# Mutating an antibody against UPF0235 protein C4K48_09130

The target is UPF0235 protein C4K48_09130 from a Thorarchaeota archaeon.

Target sequence: MEAVDILIDMSEKSIWENERGTFIKVIVRPNSRSKEFVSEMTPEAVHLNLTGPAREGKANTELVKRMAKTLGVTTGTITMVAGHRSREKTLLVTDITREVVIQKLSEAI

Starting antibody Fv, numbered sequentially along each chain: VH: QVQLVQSGAEVKKPGASVKVSCKASGYTLSDNESHWVRQAPGQGLEWMGNITMNYGFANYAEKFKNRVTMTRDTSISTAYMELSRLRSDDTAVYYCARDGDDEPLAYWGQGTLVTVSS VL: DIVMTQSPLSLPVTPGEPASISCRSSQNVLSLDGITKLEWYLQKPGQSPQLLIYKASDRASGVPDRFSGSGSGTDFTLKISRVEAEDVGVYYCFQNRDMPHTFGQGTKVEIK

In silico complex, binder last:
Amino acid sequence: MEAVDILIDMSEKSIWENERGTFIKVIVRPNSRSKEFVSEMTPEAVHLNLTGPAREGKANTELVKRMAKTLGVTTGTITMVAGHRSREKTLLVTDITREVVIQKLSEAI
Amino acid sequence: QVQLVQSGAEVKKPGASVKVSCKASGYTLSDNESHWVRQAPGQGLEWMGNITMNYGFANYAEKFKNRVTMTRDTSISTAYMELSRLRSDDTAVYYCARDGDDEPLAYWGQGTLVTVSS
Amino acid sequence: DIVMTQSPLSLPVTPGEPASISCRSSQNVLSLDGITKLEWYLQKPGQSPQLLIYKASDRASGVPDRFSGSGSGTDFTLKISRVEAEDVGVYYCFQNRDMPHTFGQGTKVEIK
């Protein structure tokens, strides 16, 4: 009740759920040499490291693939709904709850 | 050279629907969005929504949410906006717009006049 | 919704003189990646809108350097250093920070 509830409260603005699925606000850092995909979870966004350049297509493809692996879902369940050309992006993931998303992302830090 | 060409003007009666198309030529960006903006006669610009061309996910302004449907056909680089249950205050010029490489809403269609009158 | 408020709504100008248009947003339009999501568009008579300024201060391709944008937070300004006859039309500020994206009311610039 305590640790999971704190993570749920802290993710209020960055991870939300409605009838379409679970939405995740992310901030990506391209050209990162970091091995860690998920670097931080803040109230406003999930911070992610990508190895590819910020250029259209390459970083977005890497993002979807690594997010799918992290969440244990297929890439076909992930839709980028906003921010295609921005480091601040919004993803929609179907068939997964907000609580499970928070748990899997926190485990990946 | 990028061009957005919209379908022609339409005259509709109240209660009808209209579907406006917007075809891009020379447009090569992947992972892009098509936006729809309208302008009533003598009035300002009003954002209606957008659609992600790759995913087909649409975001609508709340005002239009129950009456608008945005779709696309990626094989012909065309976006569509359909507005149903038309009212006289839906009379407007409807524009489509798309992002450029680094510039938001860099390309605009010529506009489509939709007139709703009995 | 973020409300964009322009002033003045009508701006009669004399060619060769400067012009200034104000835009205020009801909320900060800075995105989490540090980019100000504020744009200026010009709609010349009988034409589609065209992008003039994005990121509050960056000129779009092909826009003359007499146009400049400035501001931060919620207070933004478009300046034309020397108005030319071809600059007549309606100027709109626009935020694309939050959905719905929203325009200001427009400022009609016309020759006196």

Structures and binding effects here are computed rather than measured, with each verdict reflecting how a structure prediction model rates the interface.

## Heavy L29V and F57E

What does a smaller side chain in CDR-H1 do alongside an acid in CDR-H2?

Prediction: The variant is far less likely to bind than the start, by the model, which cannot place it reliably. Heavy L29 only grazes target R85, but heavy F57 rests against target R20, T79, V81 and L92. Glutamate probably suits this partly hydrophobic patch poorly, though neither mutation is tested alone.

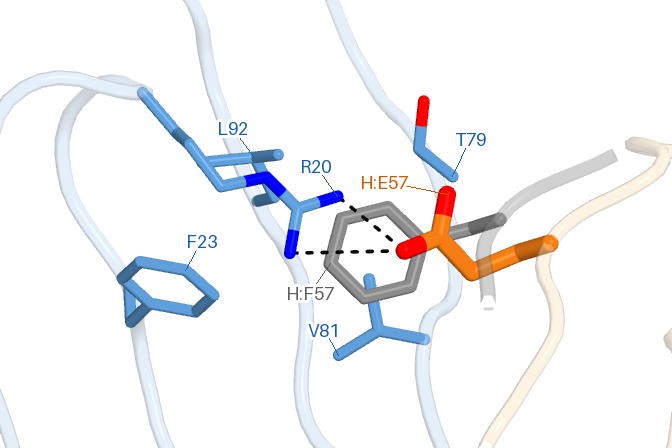
Heavy F57E near target R20, T79, V81 and L92, with the old side chain gray, the new one orange and target residues blue. The close-ups each come from a single predicted structure, whose polar contacts are dashed; the discussion ignores those that don't recur across predictions.

## Heavy Y55L and D102E, light R97Y

Can the start trade a ring, lengthen an acid and give up an arginine?

Prediction: Binding is predicted to diminish sharply, and the pose becomes uncertain. Heavy Y55 lies on target strand residues T79 and M80, light R97 forms a salt bridge with target E88, and heavy D102 has no lasting contact. Leucine offers less surface than tyrosine, but the cause remains unresolved.

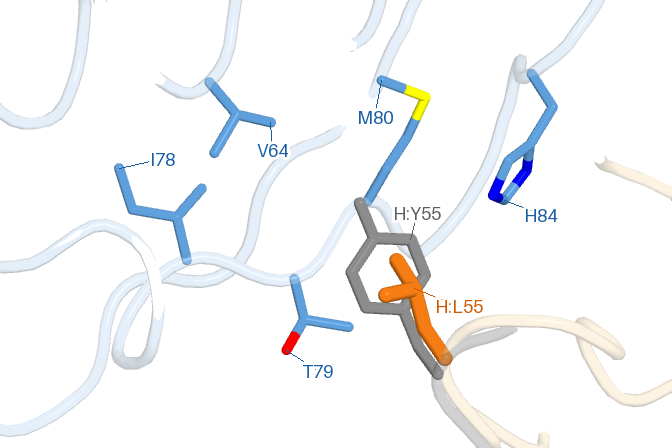
Heavy Y55L, overlaid on the earlier pose, near target T79, M80 and H84.

## Light L32N and K37N

How does CDR-L1 take two asparagines?

Prediction: The effect is strongly negative, with no dependable pose. Light L32 nestles against target I27, E44 and E88, and its backbone hydrogen-bonds to E88, while light K37 merely brushes target S86. Losing leucine's nonpolar surface is the likelier cause.

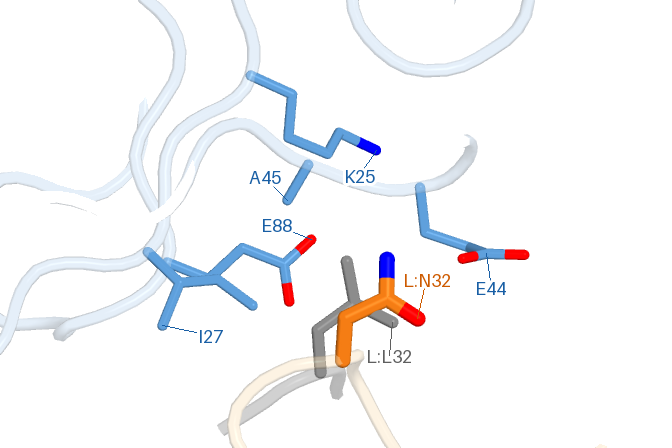
Light L32N among target K25, I27, E44 and E88.

## Heavy A58I and D101A, light D33Y

What if two aspartates go and an alanine grows?

Prediction: This variant is far inferior by the score and has no settled placement. Heavy D101 holds target R85 by a salt bridge and a backbone hydrogen bond. Light D33 leans on target R87 and hydrogen-bonds to its backbone, while heavy A58 skims target R20. Removing acids beside this arginine-rich loop may be costly.

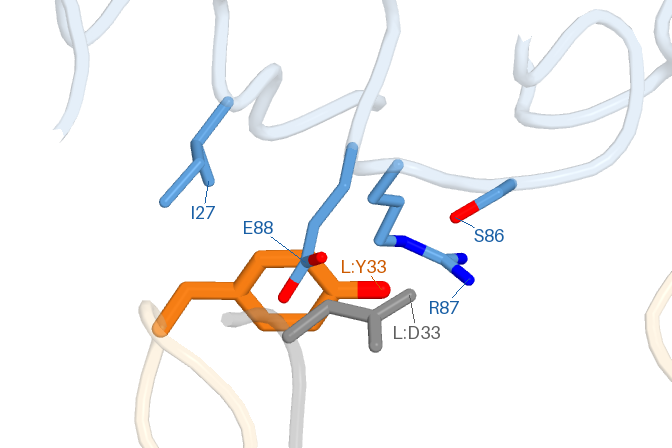
Light D33Y beside target S86, R87 and E88.

## Heavy D31L, Y55V and G100E

What follows from mutating all three heavy loops?

Prediction: Much weaker binding is expected, and the model finds no convincing pose. Heavy D31 hydrogen-bonds to target helix residue N60, which leucine's side chain cannot do, and touches target H84. Valine has less reach than heavy Y55 toward target T79 and M80. Heavy G100 hardly meets target R85. Any of the three could contribute.

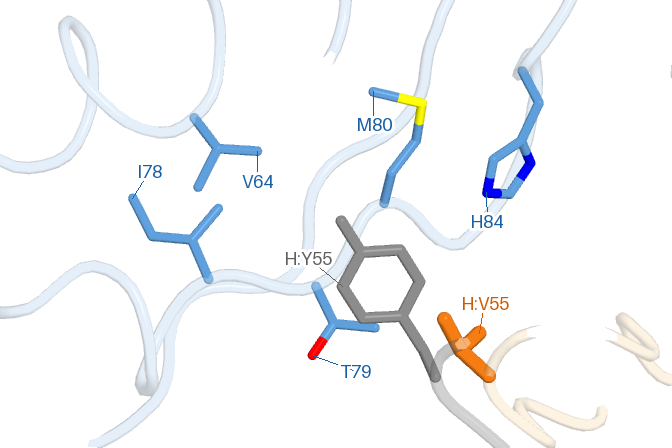
Heavy Y55V near target T79, M80 and H84.

## Heavy N59S and light D33N

Do two conservative polar swaps matter?

Prediction: They are predicted to diminish binding greatly, leaving the pose in doubt. Heavy N59 hydrogen-bonds to the backbone of target V81, which serine may be too short to reach. Light D33N removes a charge near target E88 but also a possible attraction to target R87. The start remains the running best.

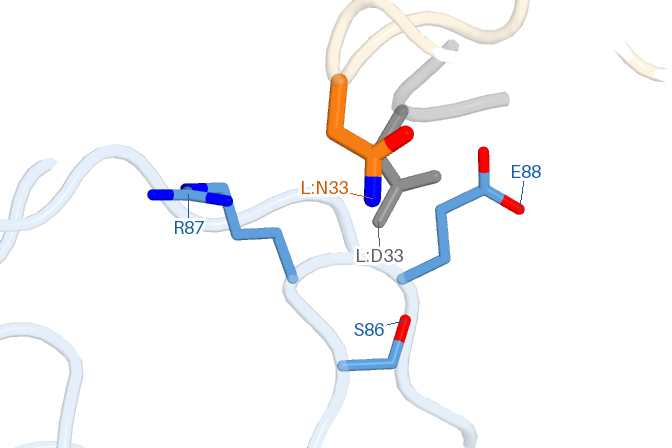
Light D33N next to target S86, R87 and E88.

## Heavy T52L and Y55W, light R97L

How do larger CDR-H2 side chains fare with an uncharged CDR-L3 position?

Prediction: The effect is about neutral, so the start is kept. Heavy W55 covers target T79 and M80 as tyrosine does. Heavy L52 keeps target V81 and exchanges H84 for M80, while the heavy D31 backbone gains a hydrogen bond to target H84. Light L97 loses the salt bridge to target E88 but also escapes the like charge of target K25. That bridge appears dispensable in this combination.

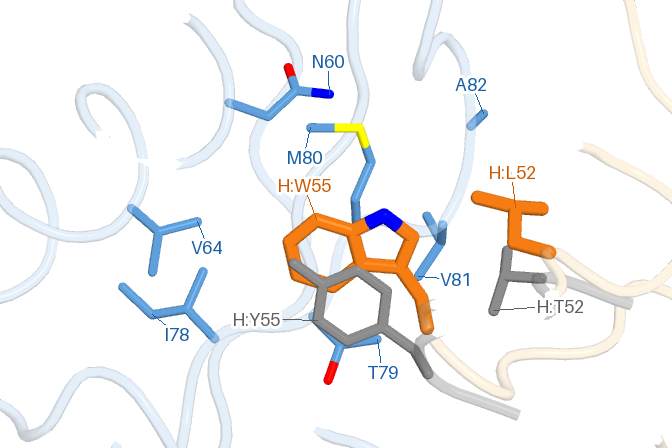
Heavy Y55W and T52L along target T79, M80, V81 and A82.

## Heavy F57I and light S31N

Can isoleucine stand in for phenylalanine as a serine becomes asparagine?

Prediction: By the model, binding is far less likely, and no pose is trustworthy. Light S31 has only a glancing contact with target E88, so suspicion falls on heavy F57I. Isoleucine is hydrophobic but lacks the flat face that spans target R20, T79, V81 and L92, so shape may matter here.

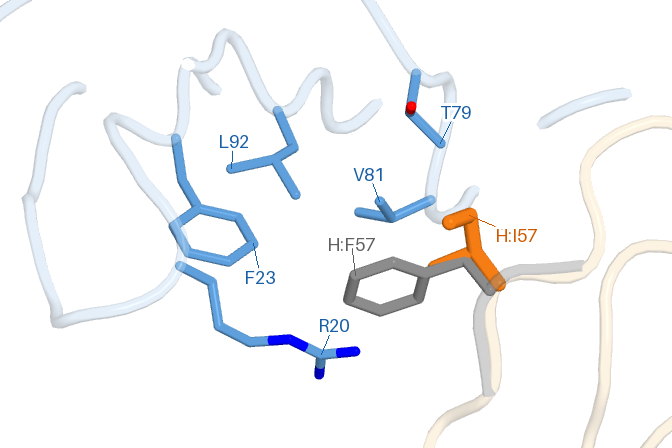
Heavy F57I, overlaid on the earlier pose, near target R20, T79, V81 and L92.

## Heavy E33V and light L32D

What if the heavy chain loses an acid and the light chain gains one?

Prediction: The variant is predicted to bind much more weakly, without a clear pose. Valine cannot reproduce the hydrogen bond from heavy E33 to target H84. Light D32 would replace a nonpolar contact with a negative charge near target E44 and E88. Both changes plausibly hurt.

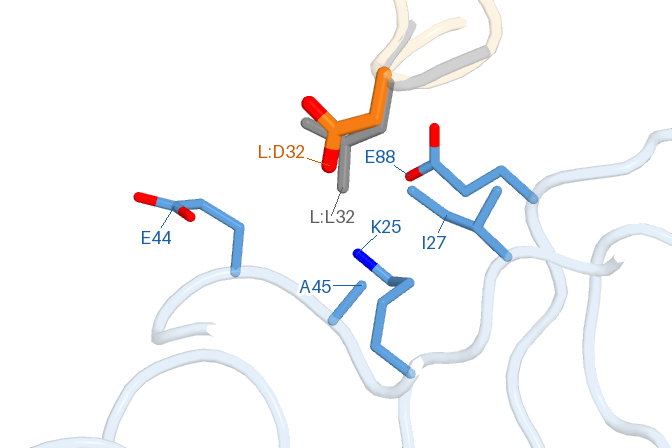
Light L32D, overlaid on the earlier pose, among target I27, E44 and E88.

## Heavy G100P, light S31P and D33P

How does the interface respond to three prolines?

Prediction: The effect is heavily negative, and the placement is unreliable. Heavy G100 and light S31 only skirt target R85 and E88, respectively, while light D33 engages target R87. Proline restricts the backbone and lacks an amide hydrogen, so it may reshape these antibody loops.

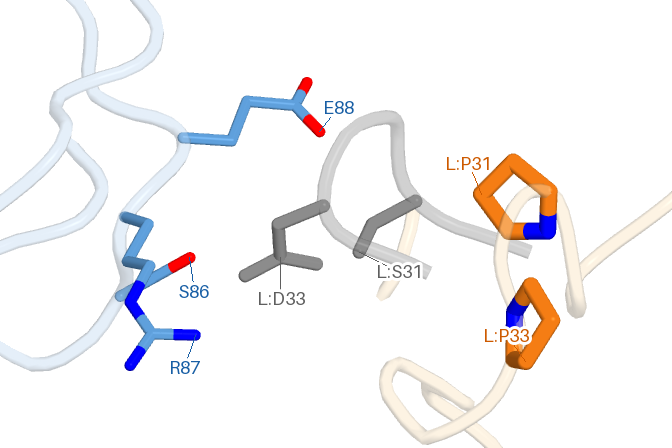
Light D33P and S31P, overlaid on the earlier pose, beside target S86, R87 and E88.

## Heavy N54K and F57Y

What do a lysine and an added hydroxyl do in CDR-H2?

Prediction: They are predicted to boost binding, and this variant becomes the running best. Heavy Y57 keeps the ring against target T79, V81 and L92 and adds a hydrogen bond to target R20. Heavy K54 brushes target T61, whereas asparagine has no persistent partner. The gain comes despite heavy D101 losing its bonds to target R85. Tyrosine seems the likelier contributor, though it is not isolated.

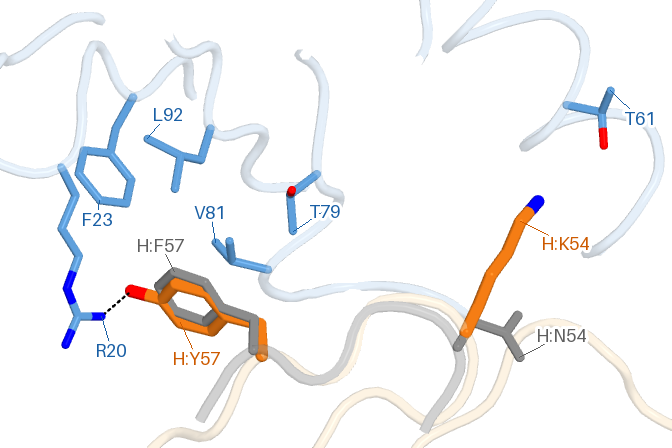
Heavy F57Y and N54K with target R20, T61, T79, V81 and L92.

## Heavy E33D and light L32W

With heavy K54 and Y57 carried forward, how do a shorter acid and a bulkier hydrophobe fare?

Prediction: The variant is far inferior to the running best by the score, and its pose is unresolved. Heavy E33 touches and hydrogen-bonds to target H84, and aspartate has less reach. Tryptophan may crowd the space light L32 fills beside target I27, E44 and E88.

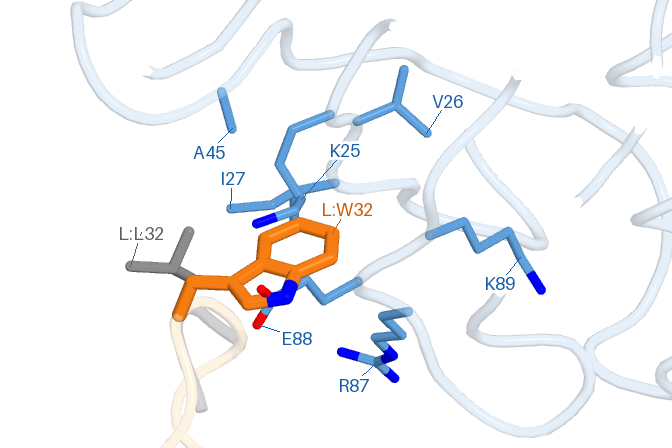
Light L32W, overlaid on the earlier pose, near target K25, I27 and E88.

## Heavy T52V and Y55R, light K37R

What comes of two arginines and a valine?

Prediction: The variant is expected to bind more weakly and is dropped. Heavy V52 retains threonine's contacts with target V81 and H84, and light R37 keeps lysine's hydrogen bond to target S86 while pressing against it. Heavy R55 still touches target T79 and hydrogen-bonds to the backbone of target T75 and G76, but leaves M80. Those new bonds may not repay the lost aromatic contact.

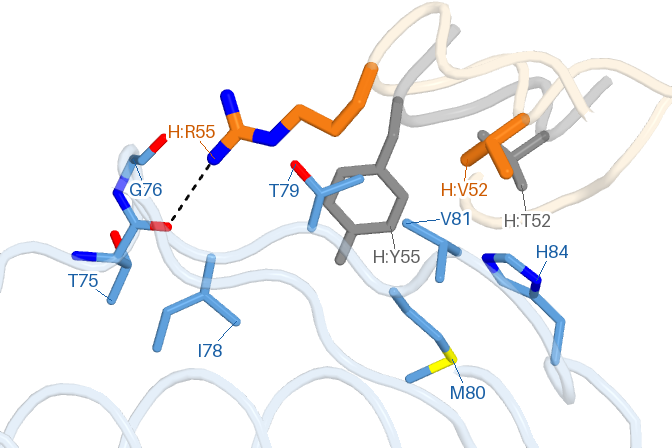
Heavy Y55R and T52V near target T75, G76, T79, M80 and V81.

## Heavy G100L and light L32R

What about adding a leucine to CDR-H3 and taking one from CDR-L1?

Prediction: A steep fall in binding is predicted, with no credible pose. Heavy G100 lies at the fringe of target R85, where leucine adds bulk. Light R32 could in principle pair with target E44 or E88, but it brings charge against target I27 and near K25. Every replacement of light L32 so far accompanies a large loss, always with a second mutation.

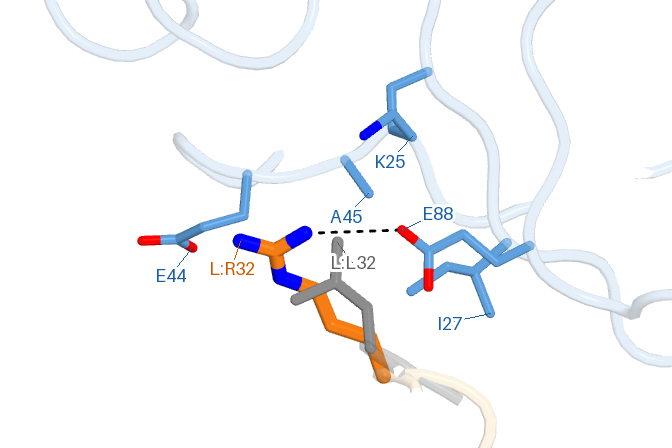
Light L32R among target K25, I27, E44 and E88.

## Heavy S30T, N32Y and G100D

What happens when CDR-H1 gains bulk and CDR-H3 gains an acid?

Prediction: The variant is predicted to bind far more tightly and becomes the running best. Direct contacts explain little: heavy T30 has no stable partner, heavy Y32 grazes target H84 and R85, and heavy D100 grazes target R85, just like their predecessors.

The changes lie elsewhere. Heavy E33 trades side-chain packing on target H84 for hydrogen bonds to the backbone of target G83 and H84, and heavy D31 meets target G57. Light D33 and K37 lose their hydrogen bonds to target R87 and S86. The mutations may reseat the heavy loops, but charge alone is a doubtful explanation, since heavy G100E appears in a much poorer variant.

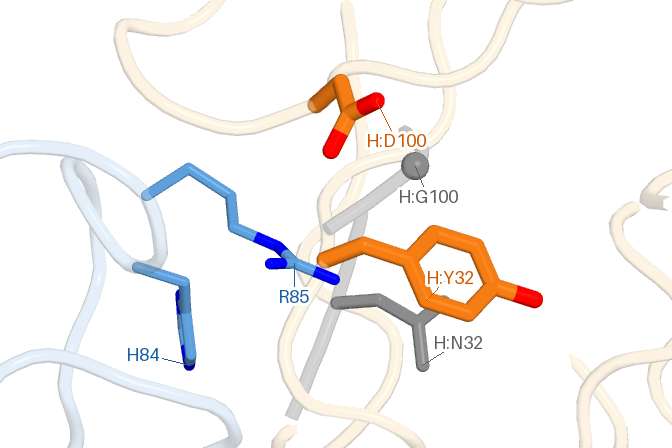
Heavy N32Y and G100D beside target H84 and R85.

## Heavy E33D and Y55Q, light D33S

With heavy T30, Y32 and D100 also retained, what do three smaller polar residues do?

Prediction: The effect is strongly negative, and the running best stands. Heavy D33 still hydrogen-bonds to target H84 but loses the A82 contact and the backbone bonds to G83 and H84, suggesting that length matters. Heavy Q55 keeps target T79 and hydrogen-bonds to H84 but gives up M80. Light S33 only skims target R87. Heavy Y32 settles against target R85, while heavy D99 leaves it and heavy D31 leaves target G57.

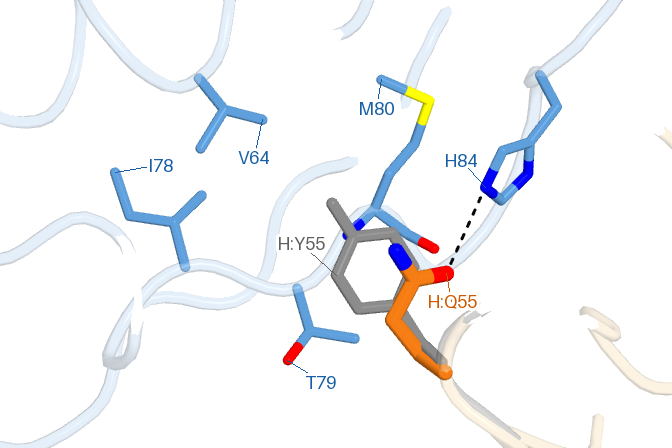
Heavy Y55Q near target T79, M80 and H84.

## What this target wants from a binder

The overall best carries heavy S30T, N32Y, N54K, F57Y and G100D, with the light chain unchanged. It is far superior to the start by the score, and its interface is modelled with confidence.

Final sequence: VH: QVQLVQSGAEVKKPGASVKVSCKASGYTLTDYESHWVRQAPGQGLEWMGNITMKYGYANYAEKFKNRVTMTRDTSISTAYMELSRLRSDDTAVYYCARDDDDEPLAYWGQGTLVTVSS VL: DIVMTQSPLSLPVTPGEPASISCRSSQNVLSLDGITKLEWYLQKPGQSPQLLIYKASDRASGVPDRFSGSGSGTDFTLKISRVEAEDVGVYYCFQNRDMPHTFGQGTKVEIK

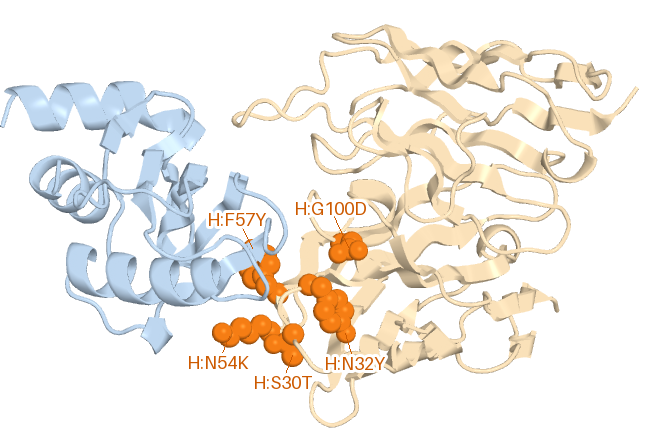
The final complex, with the target pale blue, the binder pale orange and side chains that differ from the start as orange spheres.

Because mutations always come in groups, preferences at single positions are inferences. Along the target's T79 to V81 strand, the predictions favor aromatic rings: tyrosine or tryptophan at heavy 55, covering target M80, and tyrosine at heavy 57, reaching target R20. Heavy N59 supplies a hydrogen bond to the strand's backbone, while heavy 52 appears to tolerate leucine.

At the target's G83 to R87 loop, they favor acids. Heavy E33 has the length to reach the backbone, heavy D101 pairs with target R85 in the final model, and light D33 rests on target R87. Heavy T30, Y32 and D100 are favored as a set. Beside target I27, the preference is for a mid-sized hydrophobe, leucine, at light 32.

The predictions argue against nonaromatic residues at heavy 55 and 57, a shortened heavy E33, polar or oversized residues at light 32, replacing light D33, and multiple prolines in the contacting loops.